The binder, a nanobody, covers a mostly helical face of a DUF2533 domain-containing protein from Bacillus sp. V5-8f. Acidic side chains line one helix, nonpolar ones lie between it and another, and a basic loop runs alongside.

Target: MSVHKDLIKHANKQHRTYKQFEALDEQRERYIDEAVSLCQQDKPFTTDKINEVTDKINLLATLRVVPSRKHVTPEMIKEYVNKFSSK

Starting nanobody: QVQLVESGGGLVQPGGSLRLSCAASGFISRYAIMYWVRQAPGKGPEWLSHMNIINGIKKYTDSVKGRFTISRDNAKNTLYLQMNSLKPDDTAVYYCVADLTFKTDTDYWGQGTQVTVSS

Structures and outcomes alike are computed, so every binding call is a prediction from a modeled interface. Numbering is sequential along each chain, not by an antibody scheme. Substitutions are always in the binder, and each design is built on and compared with the reference, the best design so far.

The first substitution is Lys103→Gln in CDR3, where the lysine forms a salt bridge with target Asp25 but lies against the like-charged Arg69. The predicted call is better, and this design becomes the reference. Glutamine keeps the packing on target Arg69 and the backbone hydrogen bond to Lys70. Relief from repulsion probably outweighs the lost salt bridge.

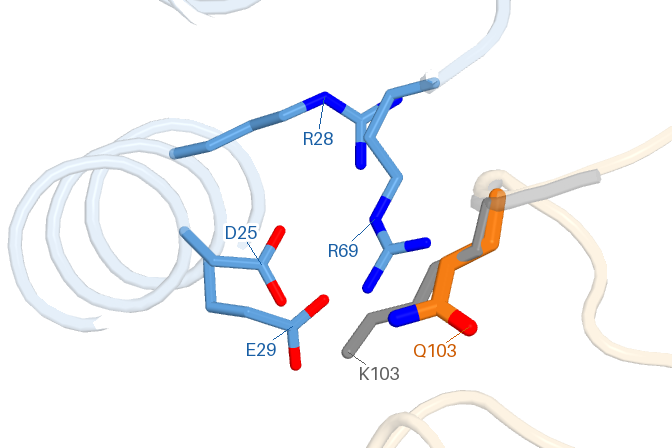
Lys103→Gln near target Asp25 and Arg69, with the old side chain gray, the new one orange and target residues blue. Dashes in these pictures mark polar contacts in a single prediction; the discussion ignores those that don't recur across predictions.

Tyr31→Asp in CDR1 comes with His50→Asp in CDR2. The tyrosine rests against target Ile32, Val36 and Tyr80 and hydrogen-bonds to Asp33, while the histidine grazes Phe84. The pair is predicted to be strongly destabilizing for binding. Asp31 gives up most of the ring's packing and brings negative charge beside target Glu29 and Asp33. That is a likely cause, although Asp50, which only brushes target Lys83, may contribute.

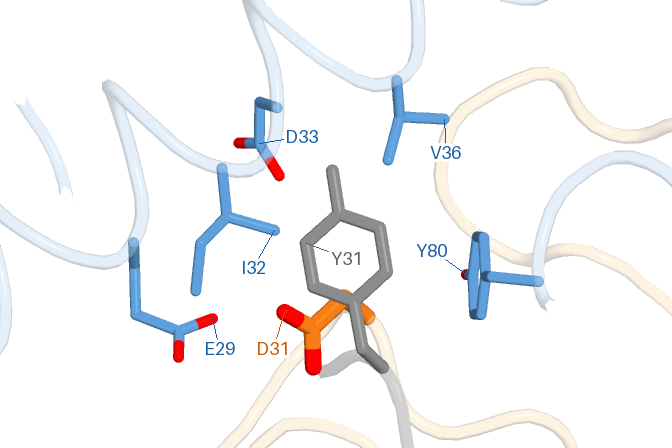
Tyr31→Asp among target Glu29, Ile32, Asp33, Val36 and Tyr80.

Another design combines Lys59→Arg, Phe102→Leu and Thr104→Ile. Lys59 skims target Lys87, Thr104 bonds to Lys70 through its backbone, and Phe102 fills a pocket of Ile32, Val72, Met76, Ile77 and Tyr80 on the target. Predicted affinity turns out far lower. No reliable pose emerges; losing the buried ring is a plausible reason, but the three changes cannot be separated.

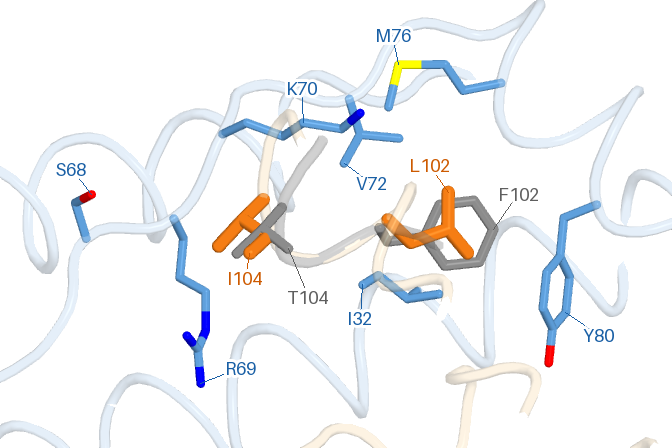
Phe102→Leu and Thr104→Ile near target Ile32, Lys70, Val72, Met76 and Tyr80.

Phe102→Ile changes that pocket residue alone. This binder is expected to hold the target much less tightly, and the model cannot place it with confidence. Hydrophobicity alone seems insufficient, since a shorter, branched side chain cannot reproduce the reach and flat face of phenylalanine.

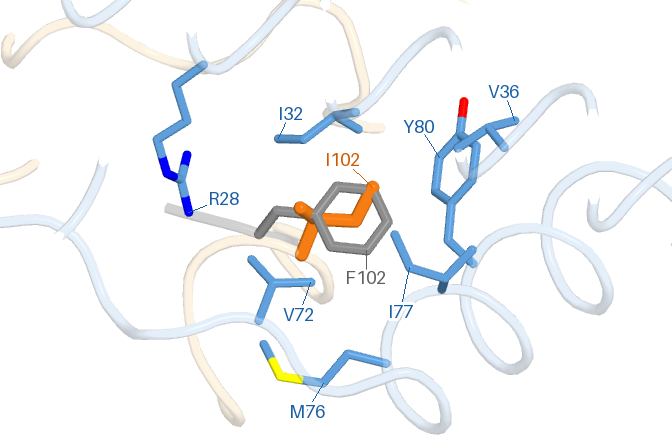
Phe102→Ile among target Ile32, Val72, Met76, Ile77 and Tyr80.

Tyr31→Ile replaces the ring that lies between target Asp33 and Tyr80. Predicted engagement wanes sharply, again without a dependable pose. Isoleucine offers neither a flat ring nor a side-chain hydrogen bond to target Asp33, and either loss could matter.

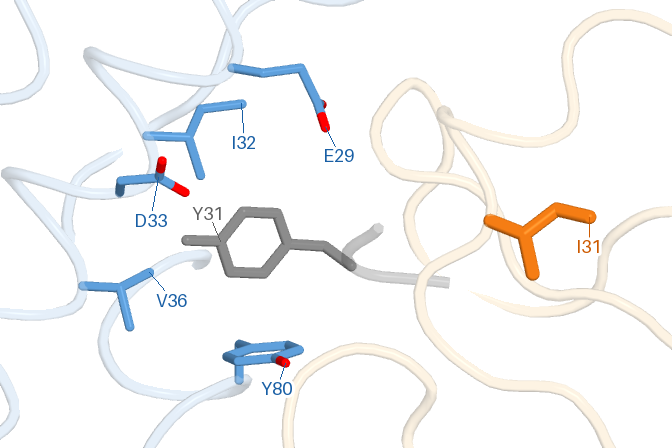
Tyr31→Ile, overlaid on the reference's pose, near target Ile32, Asp33, Val36 and Tyr80.

Tyr31→His is combined with Asn52→Val and Ile57→Ala in CDR2. Asn52 hydrogen-bonds to target Tyr80 and the backbone of Phe84, and Ile57 leans on Ser86. The modeled complex is stabilized, making this the reference. His31 bonds to target Glu29 and Asp33 while still packing on Ile32 and Tyr80. Val52 meets target Tyr80, Lys83 and Phe84, and Ala57 also meets Phe84. A polar ring by the acids and small nonpolar groups by the aromatics make chemical sense, though no single substitution can take the credit.

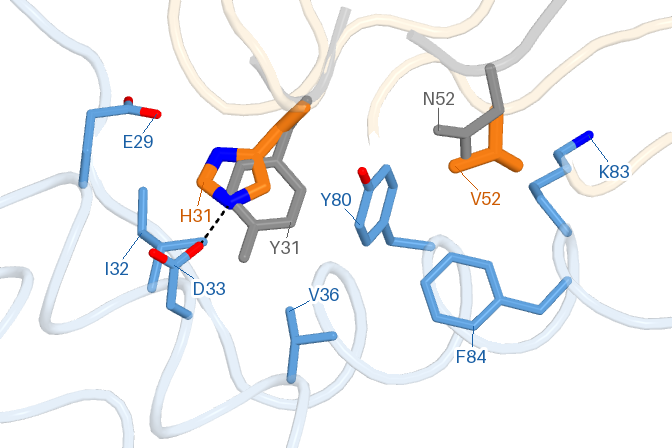
Tyr31→His and Asn52→Val near target Glu29, Asp33, Tyr80, Lys83 and Phe84.

Arg30→Asn is paired with Ala57→Ile. The CDR1 arginine forms salt bridges with target Glu26 and Asp33, and the alanine touches Phe84. The prediction is worse. Asn30 makes only glancing contact, whereas Ile57 still packs on target Phe84, so the lost charge pairing is the likelier explanation.

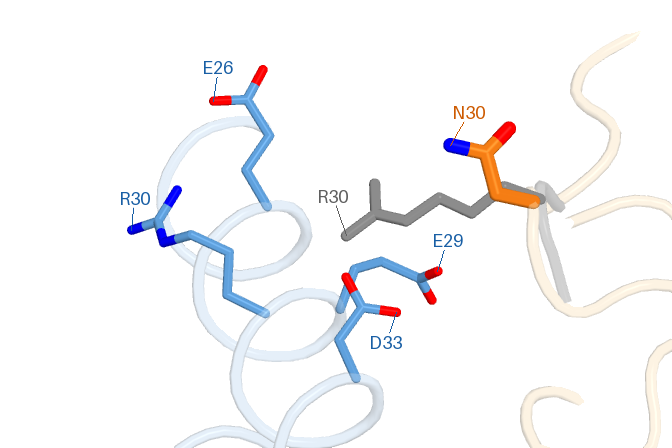
Arg30→Asn near target Glu26, Glu29 and Asp33.

Asp105→Phe replaces a CDR3 acid that pairs with target Lys70. The computed verdict is destabilizing. The ring packs against that lysine, but apparently does not repay the loss of the salt bridge.

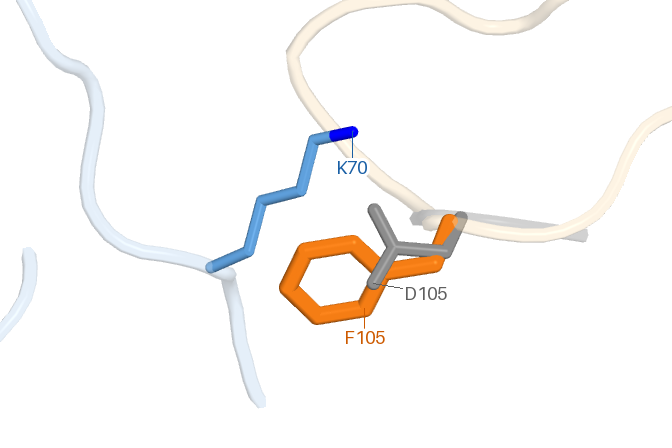
Asp105→Phe beside target Lys70.

Ile54→Trp in CDR2 comes with Thr101→Val in CDR3. The isoleucine scarcely reaches target Asp33 and Tyr80; the threonine packs on Tyr80 and bonds to Lys70 through its backbone. Predicted affinity comes out higher, and both substitutions enter the reference. Trp54 reaches target Val36 and Phe84, while Val101 keeps threonine's contacts with a methyl in place of the hydroxyl. Both plausibly add nonpolar burial.

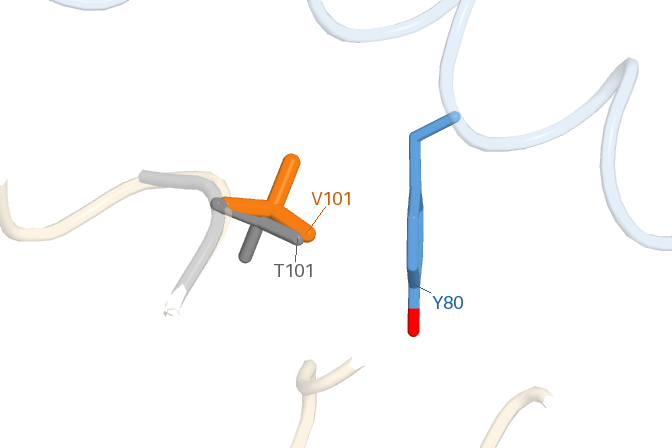
Thr101→Val beside target Tyr80.

Val101→Thr restores the hydroxyl next to target Tyr80, leaving Trp54 in place. The binder is expected to bind less tightly. Position 101 keeps the same partners, which suggests that a nonpolar surface suits the target's ring better. This isolates a benefit of valine, at least alongside Trp54.

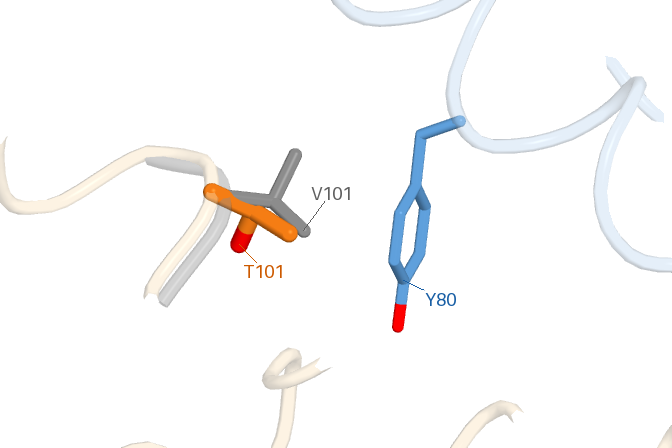
Val101→Thr beside target Tyr80.

Asp107→Pro alters a CDR3 residue with no lasting target contact. Predicted engagement persists about unchanged, and the reference stays. Proline makes no contact either. Binder Trp54 loses its packing on target Phe84, at no evident cost.

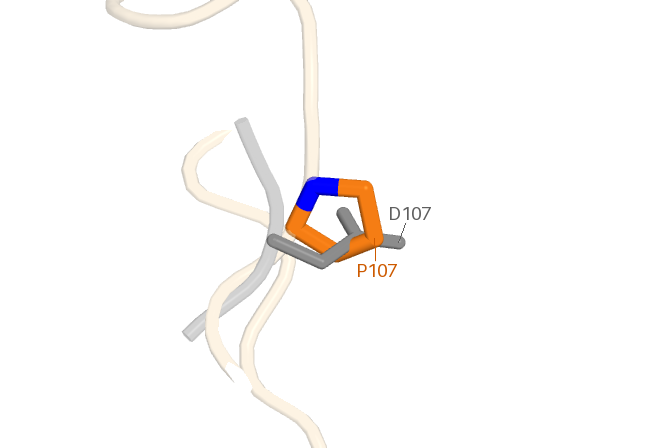
Asp107→Pro, with no target residue close enough to draw.

His31→Tyr and Trp54→Ile return two starting residues. The histidine hydrogen-bonds to target Asp33 and Tyr80, and the tryptophan covers Val36 and Phe84. The modeled complex is greatly destabilized. Tyr31 still bonds to target Asp33, but Ile54 hardly touches the target, and binder Ser29 and Arg30 lose their links to target Glu29 and Glu26. Lost packing and a disturbed CDR1 may both contribute.

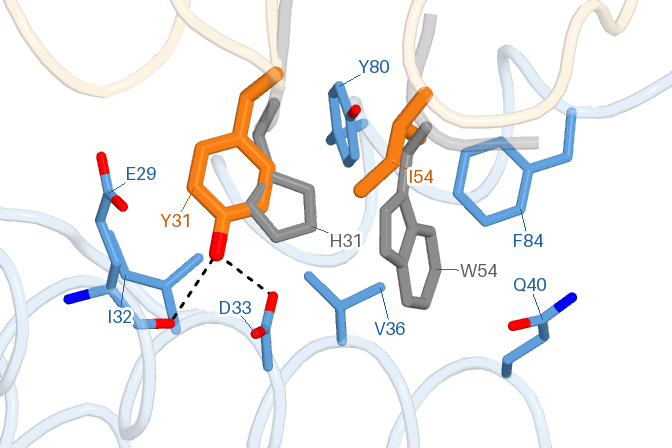
His31→Tyr and Trp54→Ile near target Glu29, Asp33, Val36, Tyr80 and Phe84.

Ile28→Gln, Val101→Ala and Thr104→Val are made together. Ile28, in CDR1, brushes target Asp25 and Arg69; Val101 packs on Tyr80, and both it and Thr104 make backbone hydrogen bonds to Lys70. The computed call is worse. Gln28 has no steady contact, Ala101 still touches target Tyr80, and both bonds to Lys70 disappear. A looser hold on the target's loop is a reasonable explanation, though the responsible substitution is unknown.

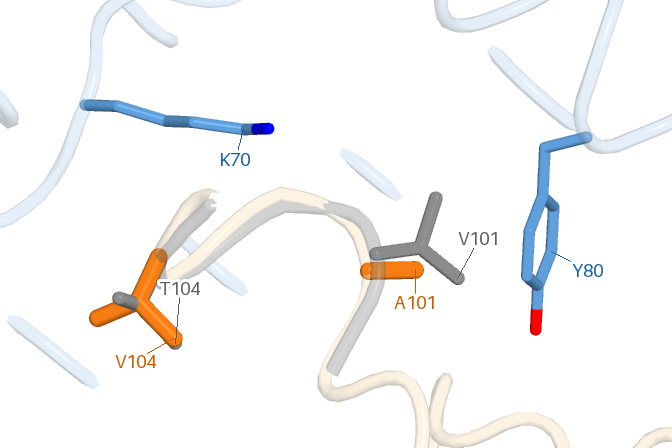
Val101→Ala and Thr104→Val near target Lys70 and Tyr80.

Phe102→Tyr adds a hydroxyl to the ring that sits among target Ile32, Val72, Met76, Ile77 and Tyr80. The change is predicted to be severely destabilizing. Tyrosine keeps all those neighbors and the backbone bond to target Arg28, so its contacts do not explain the result. The hydroxyl may be crowded, or buried without a partner.

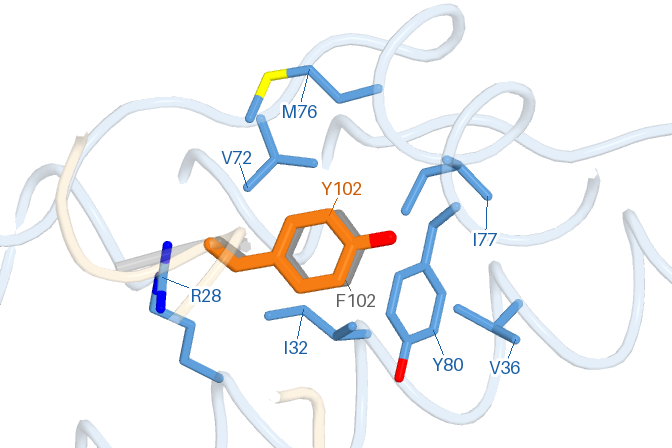
Phe102→Tyr among target Arg28, Ile32, Val72, Met76, Ile77 and Tyr80.

Ile28→His, Trp54→Asp and Val101→Met change the residues near target Asp25, on Val36 and Phe84, and against Tyr80, respectively. Predicted affinity is essentially unchanged, so the reference stands. His28 remains peripheral, and Asp54 trades packing for a like charge near target Asp33, while Met101 extends to Met76 and Glu79. A gain at 101 may offset a loss at 54, or Trp54 may matter less than its contacts suggest.

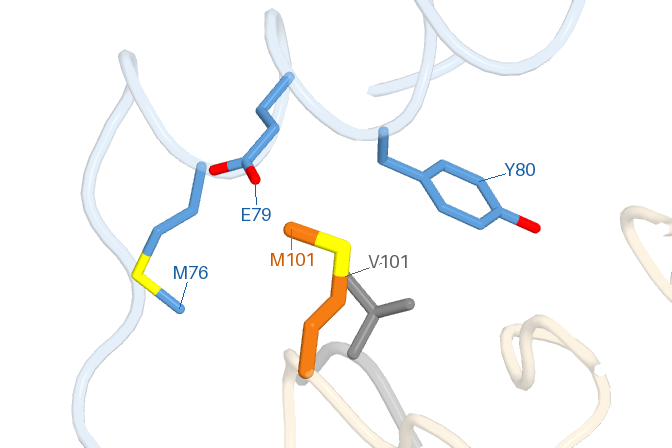
Val101→Met beside target Met76, Glu79 and Tyr80.

Val52→Leu lengthens the side chain lying against target Tyr80, Lys83 and Phe84. This binder is expected to bind more weakly. Leucine has the same neighbors, but binder His50 loses its hydrogen bond to the backbone of target Lys83. The extra bulk may nudge CDR2 out of place.

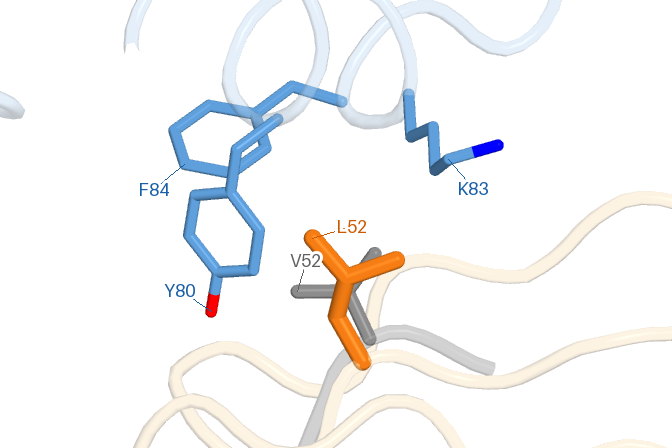
Val52→Leu against target Tyr80, Lys83 and Phe84.

Ile28→Leu reshapes the residue that just reaches target Asp25 and Arg69. Predicted engagement stays about level, and the substitution is not kept. Leucine touches the same residues just as lightly, as suits a position at the rim.

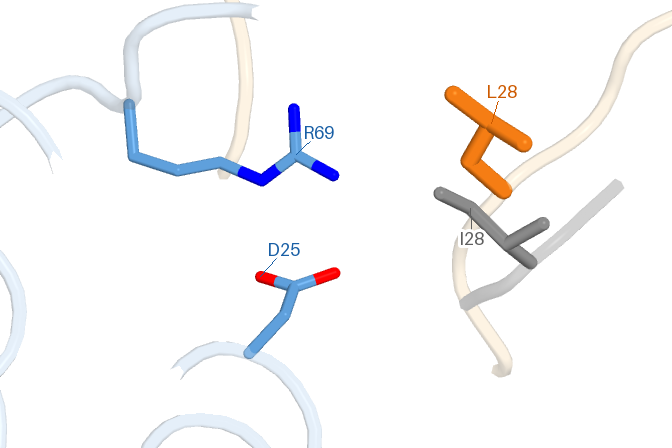
Ile28→Leu near target Asp25 and Arg69.

The best design overall carries Tyr31→His, Asn52→Val, Ile54→Trp, Ile57→Ala, Thr101→Val and Lys103→Gln. Its modeled interface is confident, and it is predicted to bind far better than the starting nanobody.

Final nanobody: QVQLVESGGGLVQPGGSLRLSCAASGFISRHAIMYWVRQAPGKGPEWLSHMVIWNGAKKYTDSVKGRFTISRDNAKNTLYLQMNSLKPDDTAVYYCVADLVFQTDTDYWGQGTQVTVSS

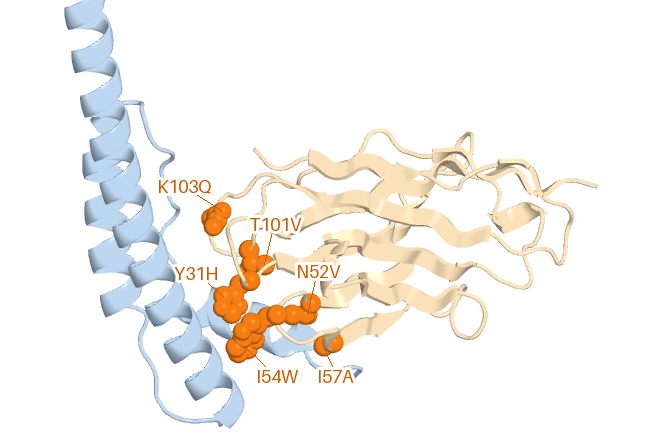
The final complex, with the target pale blue, the binder pale orange and side chains that differ from the start as orange spheres.

The predictions favor phenylalanine at binder position 102, in the target pocket formed by Ile32, Val72, Met76, Ile77 and Tyr80. Around it, they favor a nonpolar residue at 101 against target Tyr80, neutral glutamine at 103 beside Arg69, and aspartate at 105 to pair with Lys70, with the CDR3 backbone bonds to that lysine intact. Facing the target's acidic helix, the preferred designs have arginine at 30 and histidine, a ring able to hydrogen-bond, at 31. Against target Tyr80 and Phe84, compact valine at 52 does well, accompanied by alanine at 57 and tryptophan at 54, though neither of those is tested alone. Binder positions 28 and 107 appear tolerant.

The predictions argue against an aliphatic side chain or an added hydroxyl at 102, isoleucine and probably aspartate at 31, leucine at 52, threonine at 101, lysine at 103, and giving up the salt bridges at 30 or 105.